# Editing a nanobody against a Maricaulaceae PIN domain protein

The target is a PIN domain-containing protein from Maricaulaceae.

Target sequence: MRLLCDTHSYVWYVTEDSSLSPAARAAIDAGDPVVSLATVWEIAIKVGSKNPPIMASVLERIRSKGLADGFALAGIGMEDVVLAGLMPLHHRDPFDRLLIAQAKNGEMPIVSSDRAFDAYGVERIW

Starting nanobody, numbered sequentially along the chain: DVQLVESGGGSVQAGGSLRLSCAASGKLSRSYAMGWFRQAPGKEREGVAAGDTFFGDTYYADSVKGRFTVSLDNAENTVYLQMNSLKPEDTALYYCAAAQSLRSGRLLEGNYKYWGQGTQVTVSS

Structure prediction before any mutation:
Amino acid sequence: MRLLCDTHSYVWYVTEDSSLSPAARAAIDAGDPVVSLATVWEIAIKVGSKNPPIMASVLERIRSKGLADGFALAGIGMEDVVLAGLMPLHHRDPFDRLLIAQAKNGEMPIVSSDRAFDAYGVERIW
Amino acid sequence: DVQLVESGGGSVQAGGSLRLSCAASGKLSRSYAMGWFRQAPGKEREGVAAGDTFFGDTYYADSVKGRFTVSLDNAENTVYLQMNSLKPEDTALYYCAAAQSLRSGRLLEGNYKYWGQGTQVTVSS
Repeated sequence: MRLLCDTHSYVWYVTEDSSLSPAARAAIDAGDPVVSLATVWEIAIKVGSKNPPIMASVLERIRSKGLADGFALAGIGMEDVVLAGLMPLHHRDPFDRLLIAQAKNGEMPIVSSDRAFDAYGVERIW
Repeated sequence: DVQLVESGGGSVQAGGSLRLSCAASGKLSRSYAMGWFRQAPGKEREGVAAGDTFFGDTYYADSVKGRFTVSLDNAENTVYLQMNSLKPEDTALYYCAAAQSLRSGRLLEGNYKYWGQGTQVTVSS
């Protein structure tokens, strides 16, 4: 089953960070994990601004080795962008709204610790 | 298990400055948030400022923007709050708090797992 990882979940998975819940890690290991171009773009933005060590290390990995094994990259479609722009502002972060739109249009659950996603009717794994 | 120890509280005249610090002992994950909350007598505890190691961002309550600066020292697992241009309204018990990194609600106390005992800040006119 395809599952879309939010930025926290992807970074925590590839860095083996214990902040990723055991259930989320098990779901990623057993499923077909997906990371969005929106997440890659957000990581690059944070490196370009504050350059936090964890984001810097993940971007370097992506640039040198690609995504982690088993991860597929999701591009961003017109229907994703339009839905993200029109959805209610329960979650103010535009990157997260775009991920929600991609999950809804792709009919896949989101791996995320953020309960604010529940207001949009997406299935959330955590 | 994580313990938080605040220091730096005290009394100052209005217009003065104080610097609070909070050291975490124990094991925080590499991606964490630390923040400052305050409670004045007879009022609810409110978020003041917070920082995050995952995104590198900082957040401030409107009442303190431009006067307070939060910073994180990842090497020491320590958060600081530089408080400038203090007003009598800033008088409160200031608590340090920590949680795993958050996308939203960084000034909401319900999102924080670990709490310090608090340090008193008193600003006289």

Every complex here is a computer model, so the structures and binding outcomes are predictions, not measurements.

## CDR3 around the target's H8

Each step edits the reference, the best design so far. The binder's L102, in CDR3, only grazes target H8. Would you expect L102Y to help engagement? No, it is predicted to hinder it. The model cannot place this variant reliably; perhaps tyrosine's ring fits the space poorly.

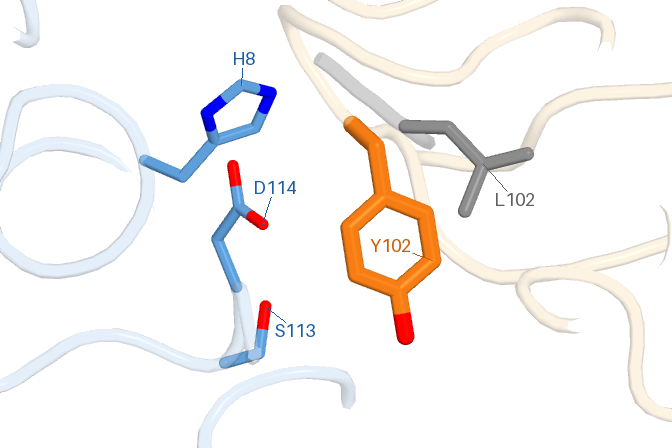
L102Y near target H8, S113 and D114, with the old side chain gray, the new one orange and target residues blue. Dashes in these pictures mark polar contacts in a single prediction; the discussion ignores those that don't recur across predictions.

Next door, the binder's S101 hydrogen-bonds to target H8. Would you keep S101P or drop it? Either way; predicted binding hardly shifts, and the reference stays. Proline rests against target W12 instead, and gains and losses elsewhere may cancel out.

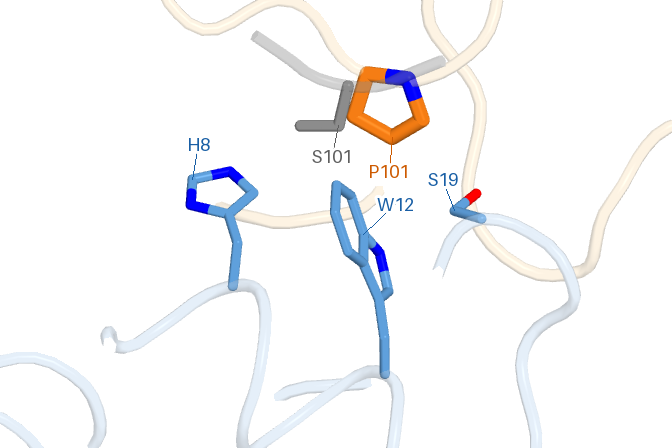
S101P with target H8, W12 and S19.

In CDR3, R103 forms salt bridges with target E42, D93 and D96 and lies against H91. Does R103K leave the nanobody a better or worse binder than the reference? Better, in the prediction, and it becomes the reference. Lysine keeps the bridge to target D96, gives up the others and settles against H8 and D114. Its compact charged tip may suit this acidic site better than arginine's broad one.

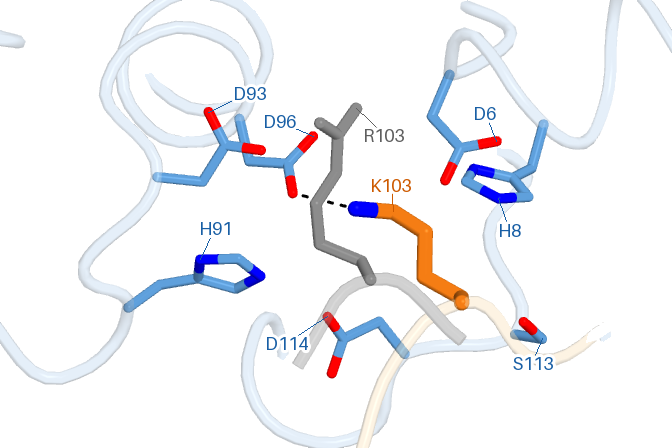
R103K with target D6, H8, H91, D93, D96, S113 and D114.

The binder's S101 now rests on target W12. True or false: S101L strengthens binding. False; predicted binding is much weaker. No dependable pose emerges, suggesting too little room for leucine.

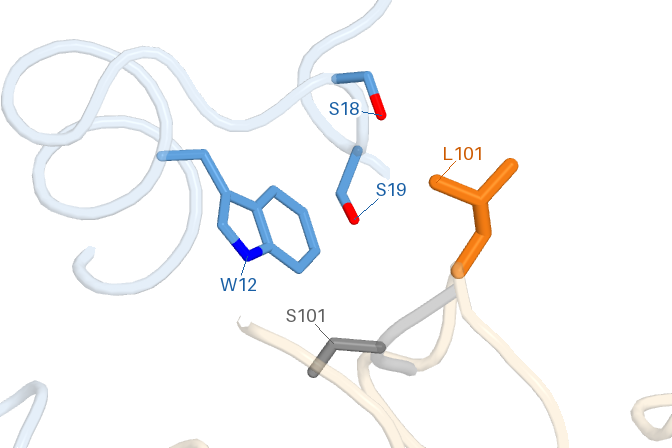
S101L with target W12, S18 and S19.

## Loop contacts at the target's K50, T15 and W12

In CDR2, the backbone of G56 hydrogen-bonds to target K50. Would you expect G56A to help? No, it is predicted to hinder engagement. Alanine keeps the bond and adds contact with K50, but the binder's S101 and K103 slip off target W12 and H8, respectively. The loop may need glycine's flexibility.

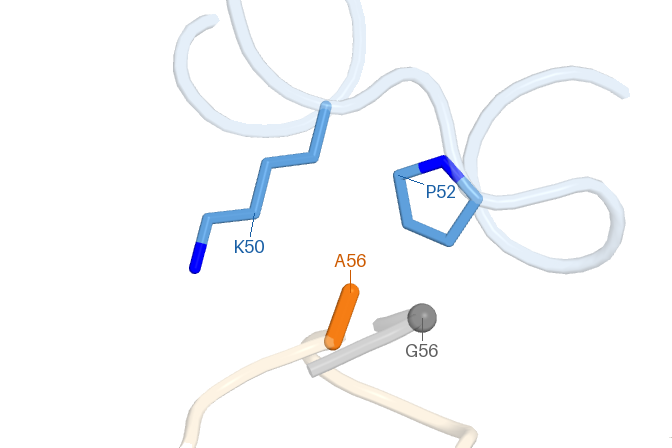
G56A with target K50 and P52.

In CDR1, R30 lies against target T15 and hydrogen-bonds to its backbone. Would you keep R30S or drop it? Either way; modeled binding is about equal, so the reference stands. Serine bonds to target D17 instead, apparently an even trade.

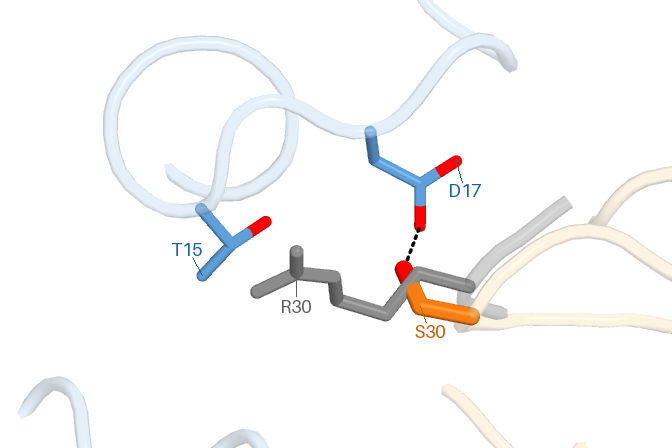
R30S with target T15 and D17.

Back in CDR3, S101 still leans on target W12. Does the S101W variant bind the target better or worse than the reference? Far worse, by prediction. Tryptophan could in principle stack on W12, but the model finds no convincing arrangement, again suggesting crowding.

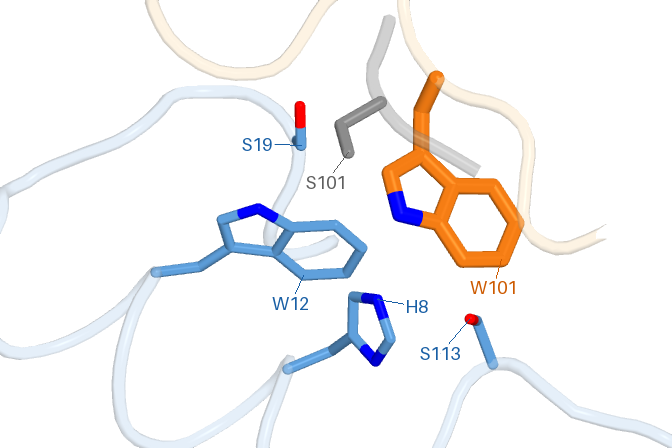
S101W with target H8, W12, S19 and S113.

The binder's R30 still touches target T15 and bonds to its backbone. True or false: R30K strengthens binding. True, predicted binding improves, and the edit joins R103K in the reference. Lysine keeps the backbone bond but no longer presses against T15. Its slimmer tip may fit more easily, though the contacts do not really explain the gain.

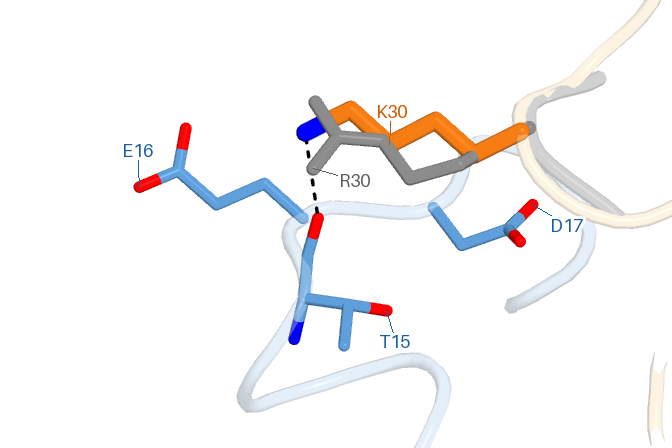
R30K with target T15, E16 and D17.

## The target's S18–S19 loop

In this reference, the binder's S101 touches target W12 and also makes a backbone hydrogen bond to S19. Would you expect S101P to help here? No, it is expected to hinder engagement. Proline keeps the W12 contact but loses the bond, and salt bridges from binder D57 to target K50 and binder K103 to target D114 disappear. Proline is rigid and lacks a backbone NH, which may matter more now that this backbone bonds to the target.

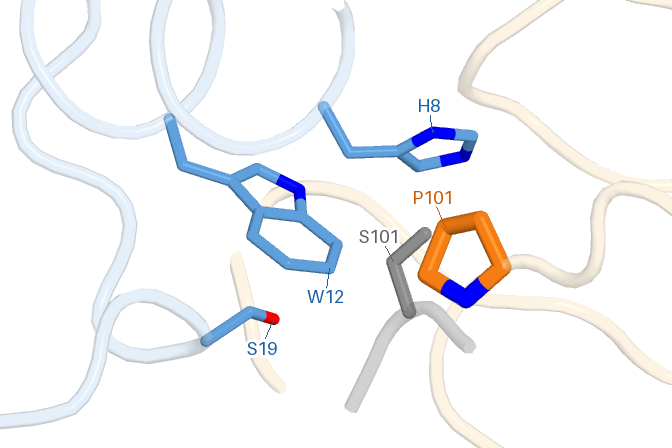
S101P with target H8, W12 and S19.

Q100, in CDR3, rests against target S19. Would you keep Q100K or drop it? Keep it; predicted binding improves, making this the reference. Lysine lies along target S18 and S19 and hydrogen-bonds to the S18 backbone, while the binder's S31 gains a backbone bond to S19. The longer side chain probably helps both CDR1 and CDR3 settle on this loop.

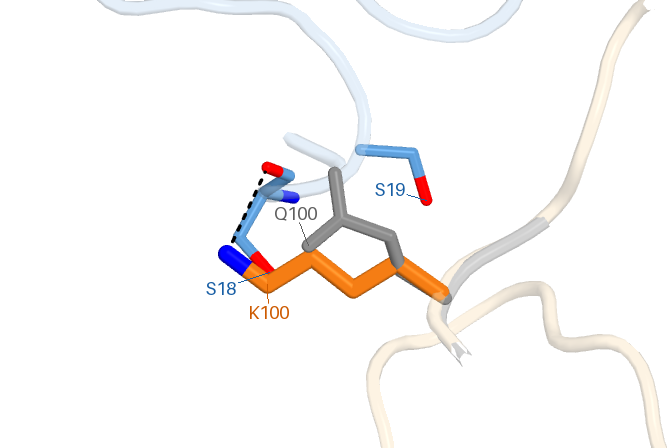
Q100K with target S18 and S19.

## Hydrophobic side chains near the target's H8

F55, in CDR2, nestles among target T7, H8, E42, K46 and M55. With F55L, does the nanobody hold the target better or worse than the reference does? Much worse, the prediction says, with no trustworthy pose. Leucine is also hydrophobic, but probably cannot fill the space that the flat ring spans.

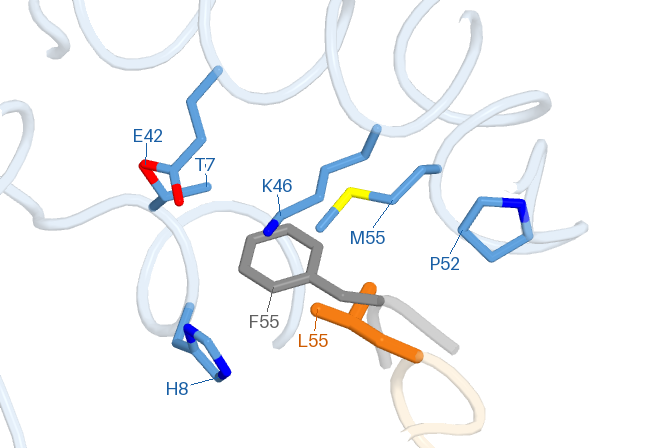
F55L with target T7, H8, E42, K46, P52 and M55.

The binder's L102 still just brushes target H8. True or false: L102S strengthens binding. False; modeled binding falls sharply. Serine brushes H8 too, but the binder's F54 leaves target W12, and its S31 and K100 lose their bonds to target S19 and S18, respectively. Since tyrosine also fared poorly, leucine may support the loop's shape.

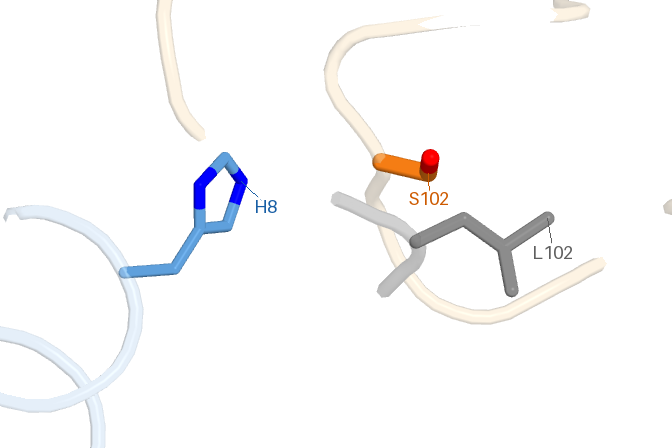
L102S with target H8.

## The surface around the target's D114

S104, in CDR3, has only glancing contact with target D114. Would you expect S104R to help? No, it is predicted to hinder engagement greatly. Arginine does form a salt bridge with target D114 and a hydrogen bond to H91. However, the binder's K103 swaps its bridge to target D114 for one to D6, and binder S31 loses its bond to target S19. The new contacts seem to come at the expense of existing ones.

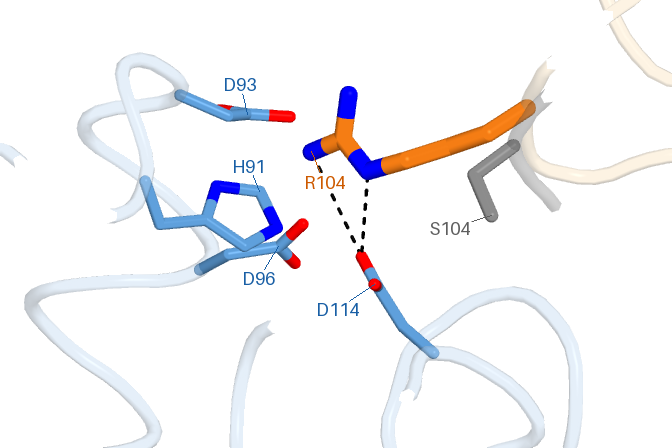
S104R with target H91, D93, D96 and D114.

Starting again from S104 and its light touch on target D114, would you keep S104K or drop it? Drop it; predicted binding suffers badly. Lysine rests on D114 without a salt bridge, and the binder's K103 and S31 change just as before. A long, positive side chain here likely displaces its neighbor.

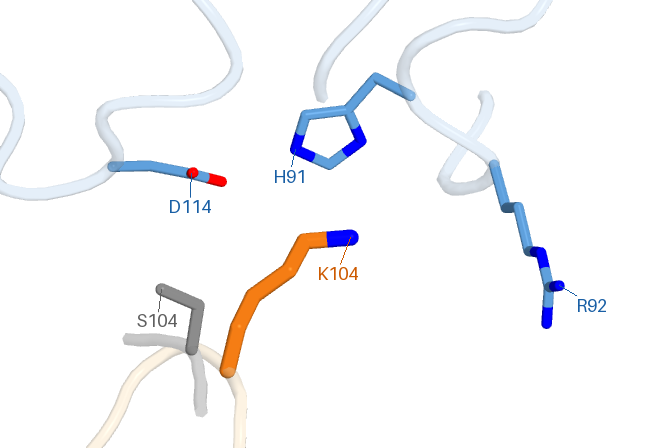
S104K with target H91, R92 and D114.

## Around the target's W12 and H8

In CDR1, S31 hydrogen-bonds to target W12 and D17, and its backbone bonds to D17 and S19. Compared with the reference, is the S31T variant a better or worse binder? Far worse, as computed, and the binder cannot be placed with confidence. Threonine keeps the hydroxyl, but its extra methyl may not fit this close network.

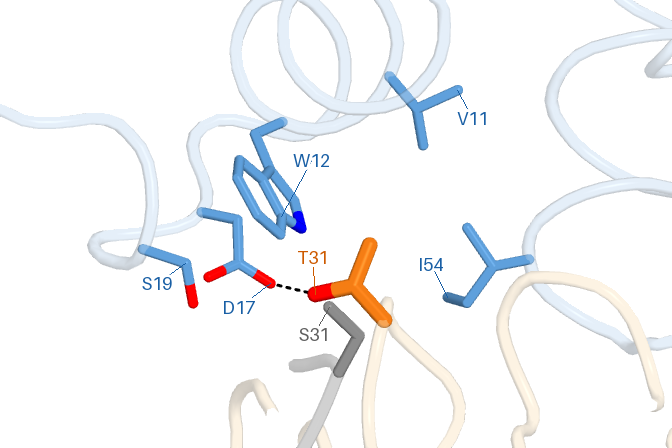
S31T with target V11, W12, D17, S19 and I54.

The binder's S101, now beside K100, retains its contact with target W12 and backbone bond to S19. True or false: S101P strengthens binding in this setting. False; predicted binding is much weaker. Proline still touches W12, but the bonds from binder positions 101 and 31 to target S19 vanish, and binder K100 lets go of target S18. An edit that was once neutral seems to cost more as more contacts depend on this stretch.

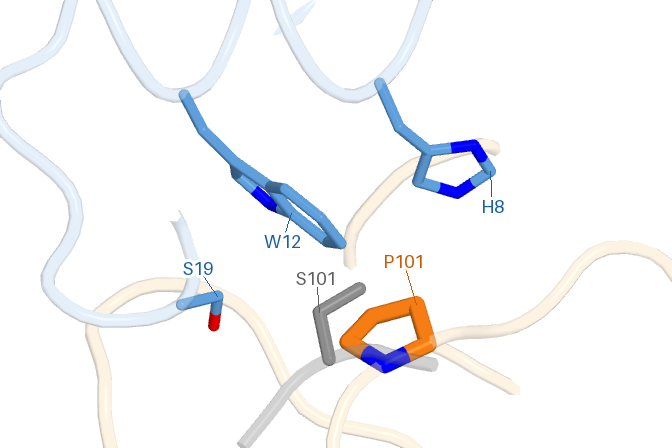
S101P with target H8, W12 and S19.

R106, in CDR3, makes marginal contact with target H8. Would you expect R106H to help? No, predicted engagement seems unaffected, and the reference stays. Histidine has no lasting contact with the target, so this position probably contributes little.

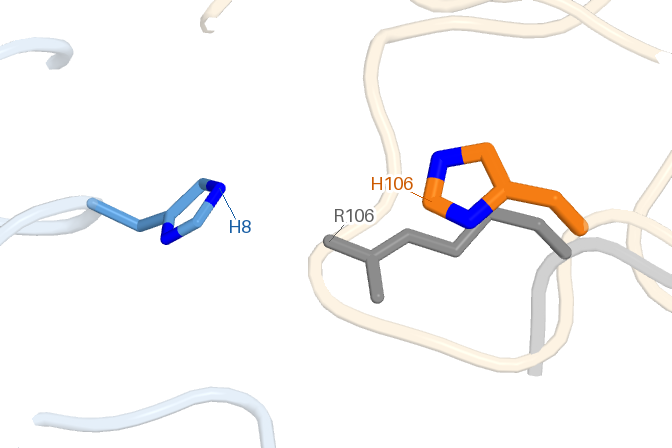
R106H with target H8.

The binder's S101 still sits on target W12 with its backbone bonded to S19. Would you keep S101M or drop it? Drop it; modeled binding suffers heavily. Methionine preserves both contacts, yet the binder's S31 loses its bond to target S19, and binder K100 lifts off S19 too. Even flexible bulk seems to push the neighbors away.

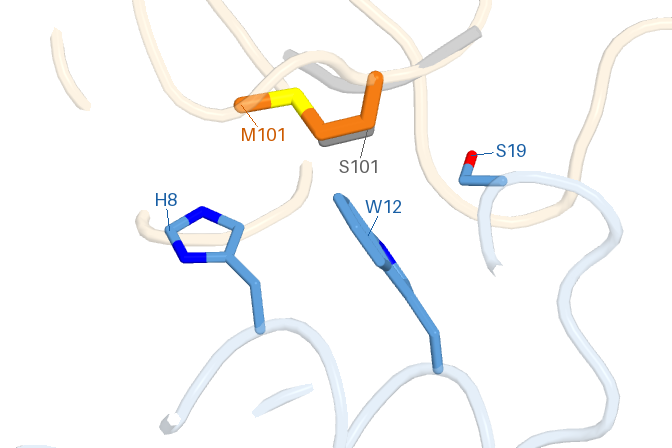
S101M with target H8, W12 and S19.

## The whole interface

The best design carries R30K, Q100K and R103K. It is predicted to bind far better than the starting nanobody, and its interface is modeled with confidence.

Final sequence: DVQLVESGGGSVQAGGSLRLSCAASGKLSKSYAMGWFRQAPGKEREGVAAGDTFFGDTYYADSVKGRFTVSLDNAENTVYLQMNSLKPEDTALYYCAAAKSLKSGRLLEGNYKYWGQGTQVTVSS

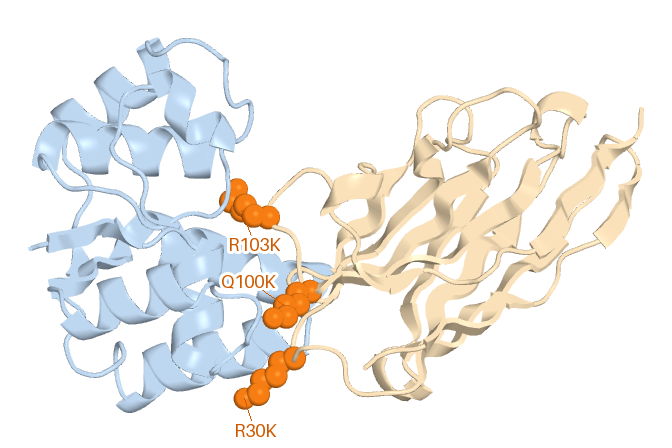
The final complex, with the target pale blue, the binder pale orange and side chains that differ from the start as orange spheres.

Along the target's W12–S19 stretch, the predictions favor a close hydrogen-bond network. Lysines at binder positions 30 and 100 reach the backbones of target T15 and S18, and small serines at binder positions 31 and 101 fit against target W12 and S19.

In CDR2, they favor keeping the ring of F55, which covers the target surface around H8 and M55 alongside the binder's F54. Glycine suits binder position 56, and binder D57 pairs with target K46 and K50, though neither F54 nor D57 was edited.

At the target's acidic D96 and D114, they favor lysine at binder position 103, flanked by leucine at 102 and serine at 104. Binder position 106 appears to matter little.

The predictions argue against bulk or proline at binder position 101, even one extra methyl at 31 or 56, leucine at 55, tyrosine or serine at 102, and a second positive charge at 104.